# Fitting a helical minibinder to a cupin domain

The site on this cupin domain-containing protein poses a mixed chemical problem: its strands carry greasy and aromatic side chains, while the neighbouring loops present prolines, charges and polar backbone. A binder has to cover the former without stranding polar groups away from water. The starting design is a three-helix minibinder of 72 residues.

Target sequence: MRIYTGDDGQSHFEDLDAPKEPVQRIATKPGEDLVFRTSVENSFSDWHNPSRRQYLFVIDGQMEVSVNDGASRLFRPGDVLLAEDMTGQGHVTKSVGGAYTSVSMGLPD

Starting binder: SNDFEKERKLVDVLEPTISKQLGGDEDELQKALRDVFNQRVEDFRNDPSRETLQEALQAFVNLHIYIKSKRQ

Predicted structure:
Amino acid sequence: MRIYTGDDGQSHFEDLDAPKEPVQRIATKPGEDLVFRTSVENSFSDWHNPSRRQYLFVIDGQMEVSVNDGASRLFRPGDVLLAEDMTGQGHVTKSVGGAYTSVSMGLPD
Amino acid sequence: SNDFEKERKLVDVLEPTISKQLGGDEDELQKALRDVFNQRVEDFRNDPSRETLQEALQAFVNLHIYIKSKRQ
């Protein structure tokens, strides 16, 4: 699942394009850290943009992401979010049913 | 710690996710993507490093997206 900023300044969800070959390189910044994050229980992160273009992997718990038009997506362990809504209103993130743990992998601009 | 404990937990979560999503006949590209992911996971487990971990994560993303695209 991808989240990006539309021409309306709002975040939108989009399915990612399927790979067409067995090895497809994802460019990463050399030396950029993977960021492990643990939320508090019942966490709520009001409207914000990601700190960087990144893949986010949910490893424990459940994370819900909501956008301005009322659309939301629930991310469970093993789900992946490509966060690219670097501008505009951004999105809201909250934990569901307890704390969640995630890992982010930074991408080049 | 530099023993990559959190990173191993990540891989341990991602690997079964693929198994849970296998519900039908696997085409040639899906098998190739799965073989790459399995090799990268083995590479990380044999030589834990930032590089081997990132290779496993890239392979997971590609395989995960492909499997999801076939289901819906």
């Amino acid at each position: 699942m991808r989240i990006y900023t539309g021409d309306d300044g709002q975040s939108h969800f989009e399915d990612l394009d399927a790979p067409k070959e067995p090895v497809q390189r994802i460019a990463t910044k050399p030396g950029e850290d993977l960021v492990f994050r643990t939320s508090v229980e019942n966490s709520f992160s009001d409207w914000h943009n990601p700190s960087r273009r990144q893949y986010l992997f949910v490893i424990d718990g459940q994370m819900e992401v909501s956008v301005n038009d009322g659309a939301s997506r629930l991310f469970r362990p093993g789900d992946v979010l490509l966060a690219e809504d670097m501008t505009g209103q951004g999105h809201v993130t909250k934990s569901v049913g307890g704390a969640y743990t995630s890992v982010s992998m930074g991408l080049p601009d | 710690s530099n023993d990559f404990e959190k990173e191993r937990k990540l891989v341990d979560v991602l690997e079964p996710t693929i198994s849970k999503q296998l519900g039908g006949d696997e085409d040639e590209l899906q098998k190739a993507l799965r073989d790459v992911f399995n090799q990268r996971v083995e590479d990380f487990r044999n030589d834990p490093s930032r590089e081997t971990l990132q290779e496993a994560l890239q392979a997971f993303v590609n395989l995960h997206i492909y499997i999801k695209s076939k289901r819906q």

All structures and binding outcomes here are computational estimates, not measurements. Each candidate mutates the incumbent, the best binder design so far, and is compared with it.

## Q58L

Q: What follows when Q58L puts leucine on helix 3?

A: The candidate is expected to be a stronger binder and becomes the incumbent. Glutamine touches target Ile26 and hydrogen-bonds to its backbone. Leucine forfeits the bond but keeps the contact and reaches target Tyr55 and Met105. Hydrophobic burial probably outweighs both that loss and the loss of binder Asn62's bond to the target Gln24 backbone.

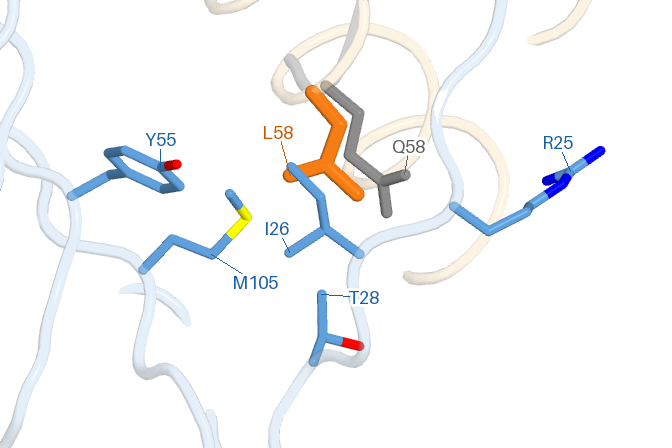
Q58L, with the old side chain gray, the new one orange, and target residues including Ile26, Tyr55 and Met105 blue. Dashes in these pictures mark polar contacts in a single prediction; the description keeps to bonds found in a majority of the models.

## L57R and N62F

Q: How does helix 3 take L57R with N62F?

A: The pair is predicted to be severely damaging. No reliable bound arrangement emerges, so the new contacts are unknown. Binder Asn62 only grazes the target, whereas Leu57 nestles among target Leu34, Phe57 and Met105. Burying a charge there is the likelier problem, though neither mutation is tested alone.

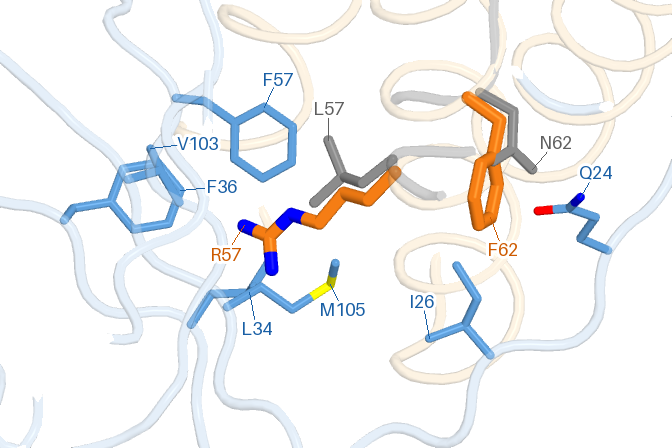
L57R and N62F laid onto the earlier design's pose, with target Gln24, Ile26, Leu34, Phe57 and Met105.

## L10Y and F60Y

Q: What do the tyrosines of L10Y, on helix 1, and F60Y, on helix 3, bring?

A: They give a far better predicted binder, and both carry forward. Binder Tyr60 retains phenylalanine's contacts with target Phe57, Gly78 and Val80 and adds a hydrogen bond to the Gly78 backbone. Binder Tyr10 keeps leucine's hold on target Phe36 and Ile59 but leaves Val103. Gaining a bond without sacrificing the ring plausibly helps, but the credit cannot be divided.

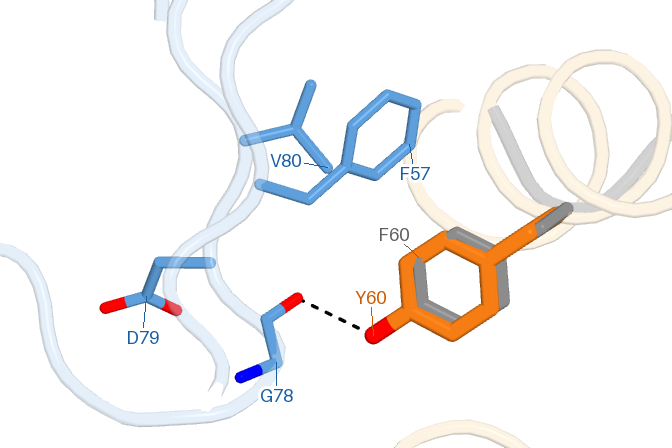
F60Y beside target Phe57, Gly78, Asp79 and Val80.

## Y60W and I65L

Q: How do Y60W and I65L fare on helix 3?

A: This candidate is expected to be a much weaker binder. Tryptophan still bonds to target Gly78 but loses Val80, while leucine keeps isoleucine's contact with target Leu16 but loses Pro19. Shape seems to matter even when the chemistry is similar.

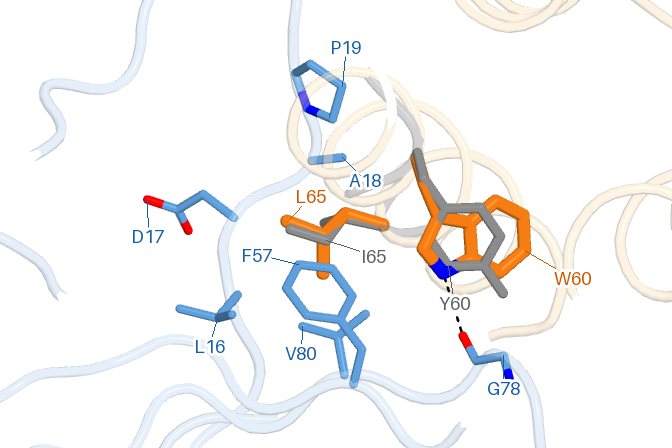
Y60W and I65L with target Leu16, Pro19, Phe57, Gly78 and Val80.

## L29K and H64Q

Q: What comes of L29K on helix 2 with H64Q on helix 3?

A: The result is a poorer predicted binder. Binder Leu29 lies along target Lys20, Glu21 and Pro22, whereas lysine merely brushes Pro19. Glutamine trades histidine's contact with target Val80 for Gly78. Other helix 2 contacts also disappear, suggesting a loosened grip on the target's proline-bearing loop.

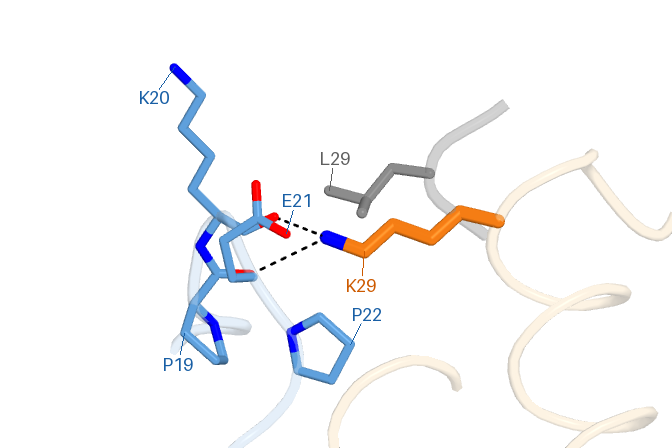
L29K beside target Pro19, Lys20, Glu21 and Pro22.

## Q54K and I65T

Q: What is the effect of Q54K and I65T, both on helix 3?

A: Together they are predicted to be advantageous, and they join the incumbent. Lysine keeps glutamine's contacts with target Leu34 and Met105, adding a salt bridge to Asp33 and hydrogen bonds to Thr28 and the Lys29 backbone. Its greasy stem and charged tip appear to suit this strand-loop boundary. Threonine, like isoleucine, touches target Leu16 and Pro19, and its share of the gain is unknown.

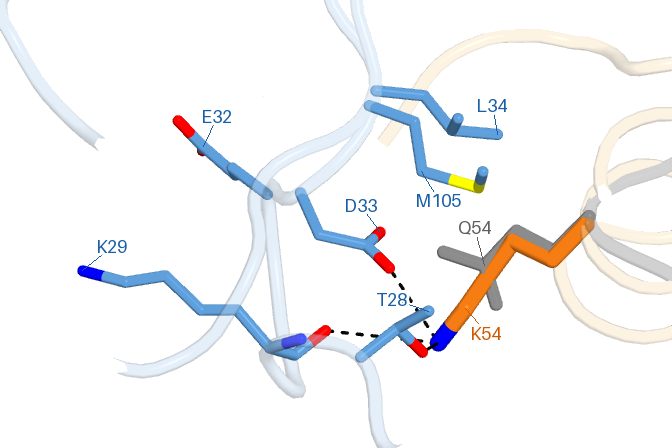
Q54K among target Thr28, Lys29, Asp33, Leu34 and Met105.

## H64M and Y66W

Q: How do H64M and Y66W, late in helix 3, compare with the incumbent?

A: They make a far poorer predicted binder. Histidine rests against target Val80, but methionine finds no lasting partner. Tryptophan keeps tyrosine's contact with target Pro19 and adds Ala18. Binder Leu14 and Leu57 also lose target Ile59 and Met105, respectively, so the cost may be spread across the interface.

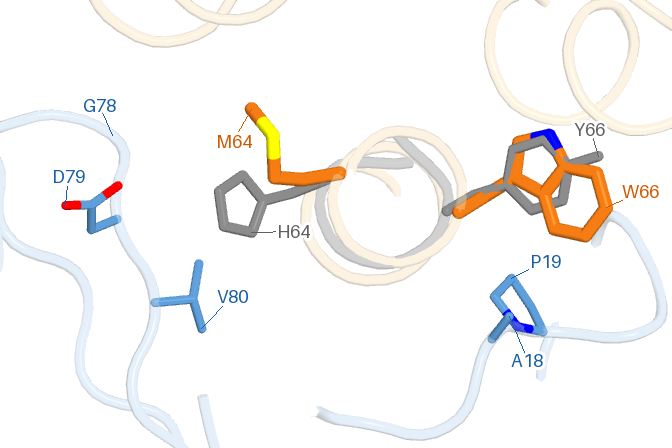
H64M and Y66W with target Ala18, Pro19 and Val80.

## K20R

Q: Does K20R, which preserves a charge on the binder's helix 1, matter?

A: It is predicted to be damaging. Neither side chain engages the target steadily. Binder Lys54 loses its bond to the target Lys29 backbone, but nothing local explains why.

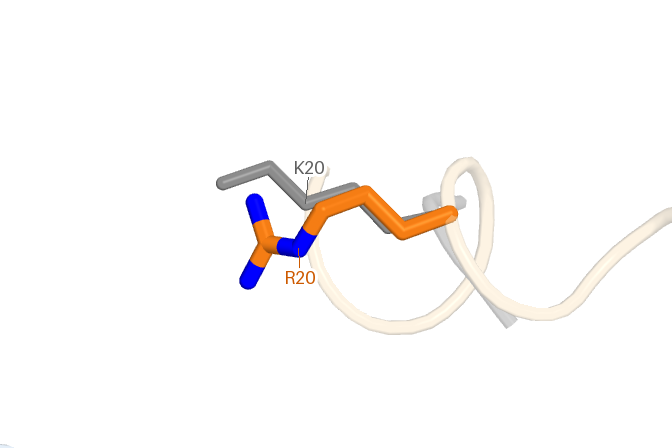
K20R, with no target residue near enough to draw.

## K6R and D12R

Q: What happens when K6R and D12R place arginines on helix 1?

A: A weaker binder is expected. Binder Arg6 gains a contact with target Phe36, while position 12 stays unengaged. Binder Arg50 loses its hydrogen bond to the target Gly31 backbone, a possible indirect cost.

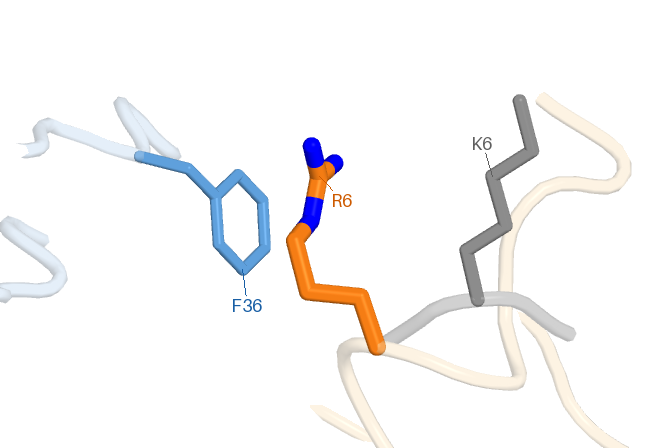
K6R beside target Phe36.

## E42S and S69K

Q: Where do E42S on helix 2 and S69K on helix 3 leave the design?

A: It is a poorer predicted binder. Lysine settles against target Ala18, which serine only skims, and position 42 has no partner either way. Losses elsewhere may count for more: binder Arg50 and Lys54 shed their bonds to target backbone, and binder His64 leaves target Val80.

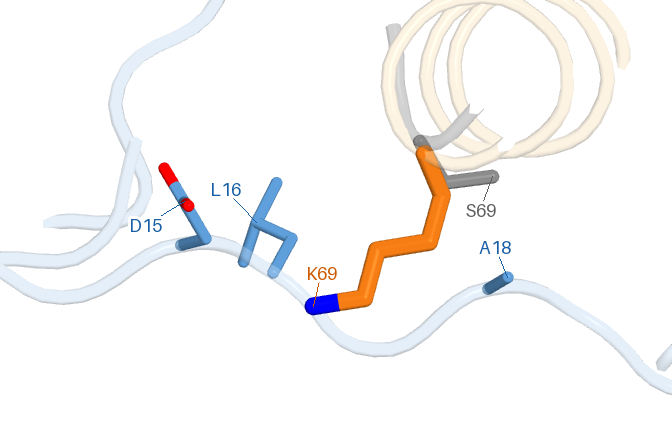
S69K near target Asp15, Leu16 and Ala18.

## N2L and E42S

Q: What if E42S instead accompanies N2L, in the binder's opening loop?

A: This pairing is predicted to be very damaging. Neither position holds the target before or after. Binder Arg50 again loses its bond to target Gly31, but the contacts do not account for so large a drop.

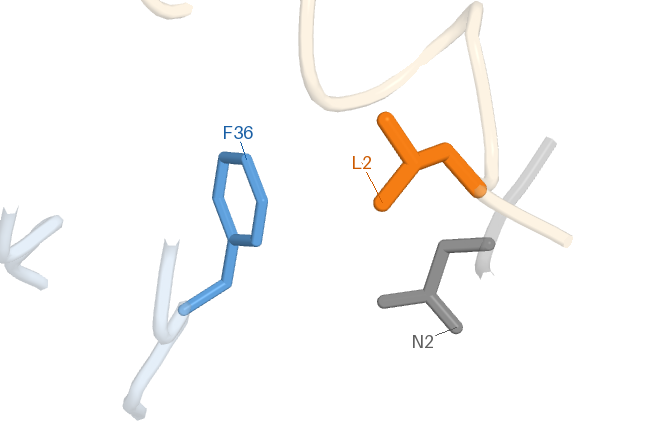
N2L with target Phe36.

## D25K and L53F

Q: How does the binder respond to D25K in a loop and L53F on helix 3?

A: The mutations are predicted to be tolerated, with about no change, so the incumbent stays. Phenylalanine meets target Leu34 and Phe36 just as leucine does, and position 25 lacks a steady contact with either charge.

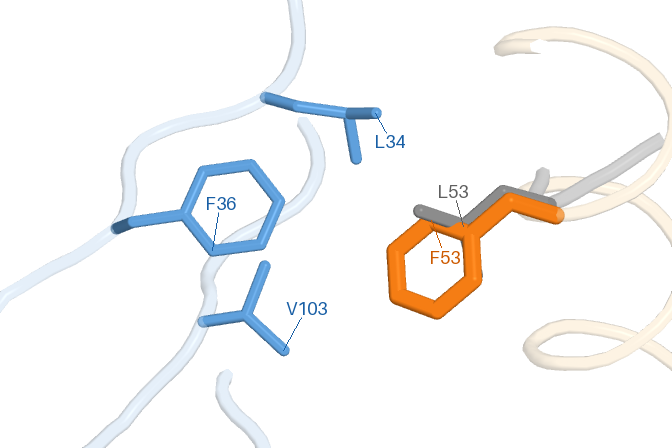
L53F beside target Leu34, Phe36 and Val103.

## E7P and R50L

Q: What results from E7P on helix 1 with R50L on helix 3?

A: The candidate is expected to be a weaker binder. Leucine touches target Leu34 but cannot reproduce arginine's salt bridge to Asp33 or bond to Gly31. Proline retains glutamate's contact with target Phe36, though it may strain the helix. Either could be responsible.

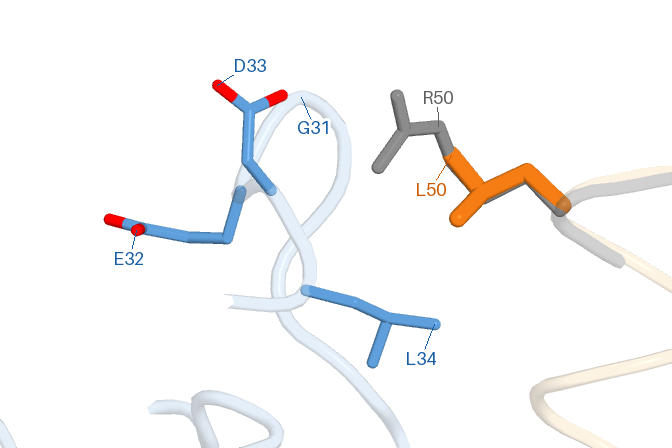
R50L with target Gly31, Glu32, Asp33 and Leu34.

## R40M and T65F

Q: How do R40M on helix 2 and T65F on helix 3 perform?

A: They yield a much poorer predicted binder. Methionine drops arginine's faint contact with target Val23. Phenylalanine keeps target Leu16 but exchanges Pro19 for Tyr55 and Val80, while binder Leu29 loses its loop contacts. The larger ring may push binder and loop apart.

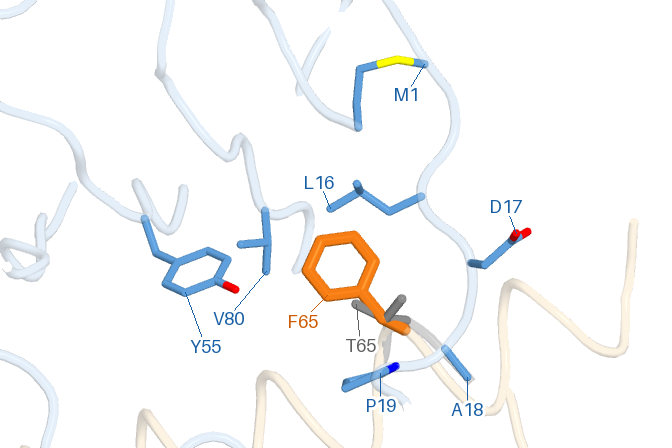
T65F among target Leu16, Pro19, Tyr55 and Val80.

## A32E and L57D

Q: What do the acidic mutations A32E, on helix 2, and L57D, on helix 3, do?

A: A far weaker binder is expected, and no dependable complex is modelled. In the incumbent, Ala32 meets target Pro22, and Leu57 meets target Phe57 and Met105. These nonpolar surroundings probably offer a carboxylate nothing in return for its lost water.

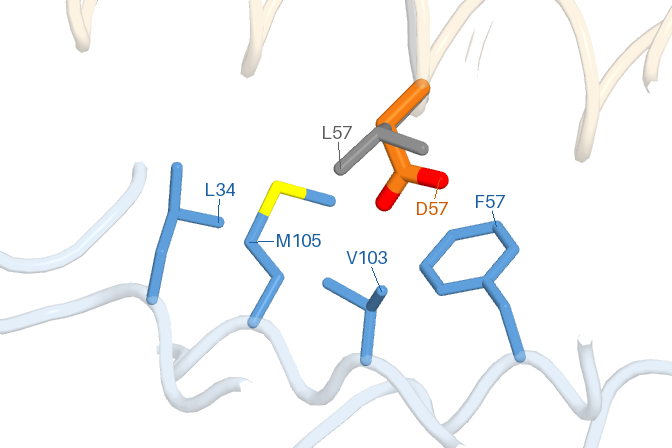
L57D laid onto the earlier design's pose, with target Leu34, Phe57, Val103 and Met105.

## Y10F and L53V

Q: What comes of trimming side chains with Y10F on helix 1 and L53V on helix 3?

A: Predicted binding is about level, and the incumbent remains. Phenylalanine adds target Phe57 and Val103 to tyrosine's contacts, while valine keeps target Leu34 but loses Phe36. Binder Lys54 swaps its salt bridge with target Asp33 for a bond to the Glu32 backbone. Gains and losses may cancel.

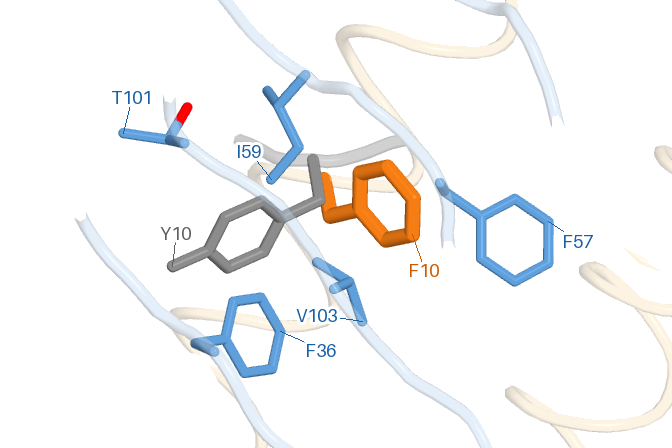
Y10F among target Phe36, Phe57, Ile59 and Val103.

## K54R

Q: How does K54R, exchanging positive side chains on helix 3, turn out?

A: It is predicted to be highly damaging. Arginine still touches target Thr28 and Met105 but loses Leu34, the Asp33 salt bridge and lysine's hydrogen bonds. Its broad, flat tip apparently fits poorly where lysine's compact amine sits, so charge alone seems insufficient.

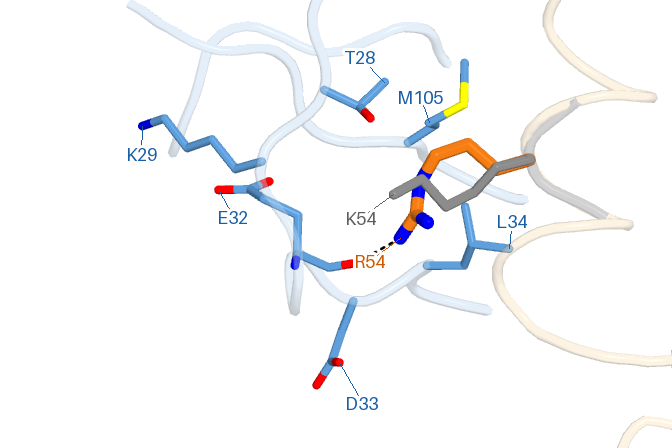
K54R with target Thr28, Lys29, Asp33, Leu34 and Met105.

## L29W and T65Y

Q: What follows from the aromatics of L29W on helix 2 and T65Y on helix 3?

A: The candidate is a far poorer predicted binder. Tryptophan preserves leucine's loop contacts. Tyrosine reaches target Tyr55 and bonds to the Met1 and Val80 backbones, but leaves Pro19. Binder Ala32, Leu33 and Val36 all lose contacts with target prolines, again suggesting that added bulk unsettles helix 2 against the loop.

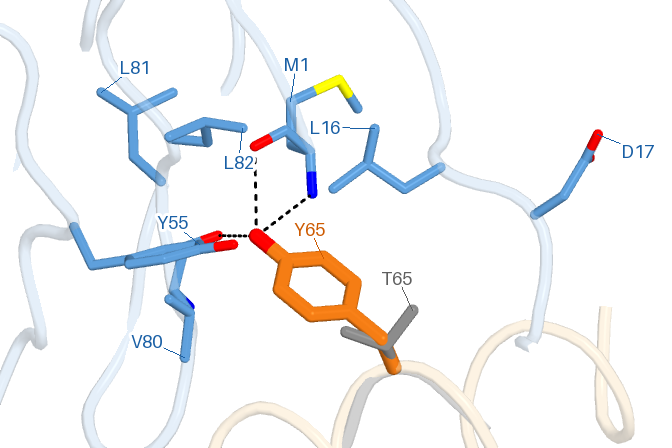
T65Y among target Met1, Leu16, Tyr55 and Val80.

## What this target wants

The best design overall carries L10Y, Q54K, Q58L, F60Y and I65T, and is expected to be a far stronger binder than the start.

Final binder: SNDFEKERKYVDVLEPTISKQLGGDEDELQKALRDVFNQRVEDFRNDPSRETLKEALLAYVNLHTYIKSKRQ

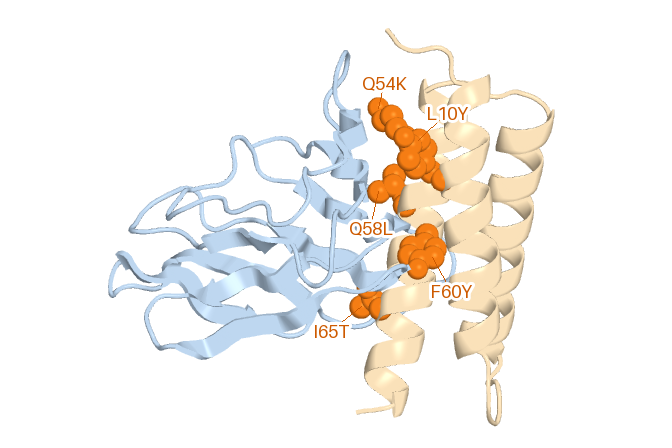
The final complex, with the target pale blue, the binder pale orange and the side chains that differ from the start as orange spheres.

The predictions favor a hydrophobic centre on helix 3, with binder Leu57 against target Phe57 and Met105, and binder Leu58 against target Ile26. Beside it, they favor side chains that combine packing with polar bonds: binder Tyr60 at target Gly78, and binder Arg50 and specifically Lys54 at target Asp33. Along the target's proline-bearing loop, the favored combination is binder Leu29 with a compact Thr65, while binder His64 covers target Val80. Binder positions 10 and 53 look more flexible, accepting tyrosine or phenylalanine at the former and several hydrophobic shapes at the latter.

The predictions argue against charge at binder position 57, arginine at 54, tryptophan at 60 and aromatic rings at 65, although only the arginine is tested alone. They also disfavor new contacts that come at the expense of the existing hold on the target's loops.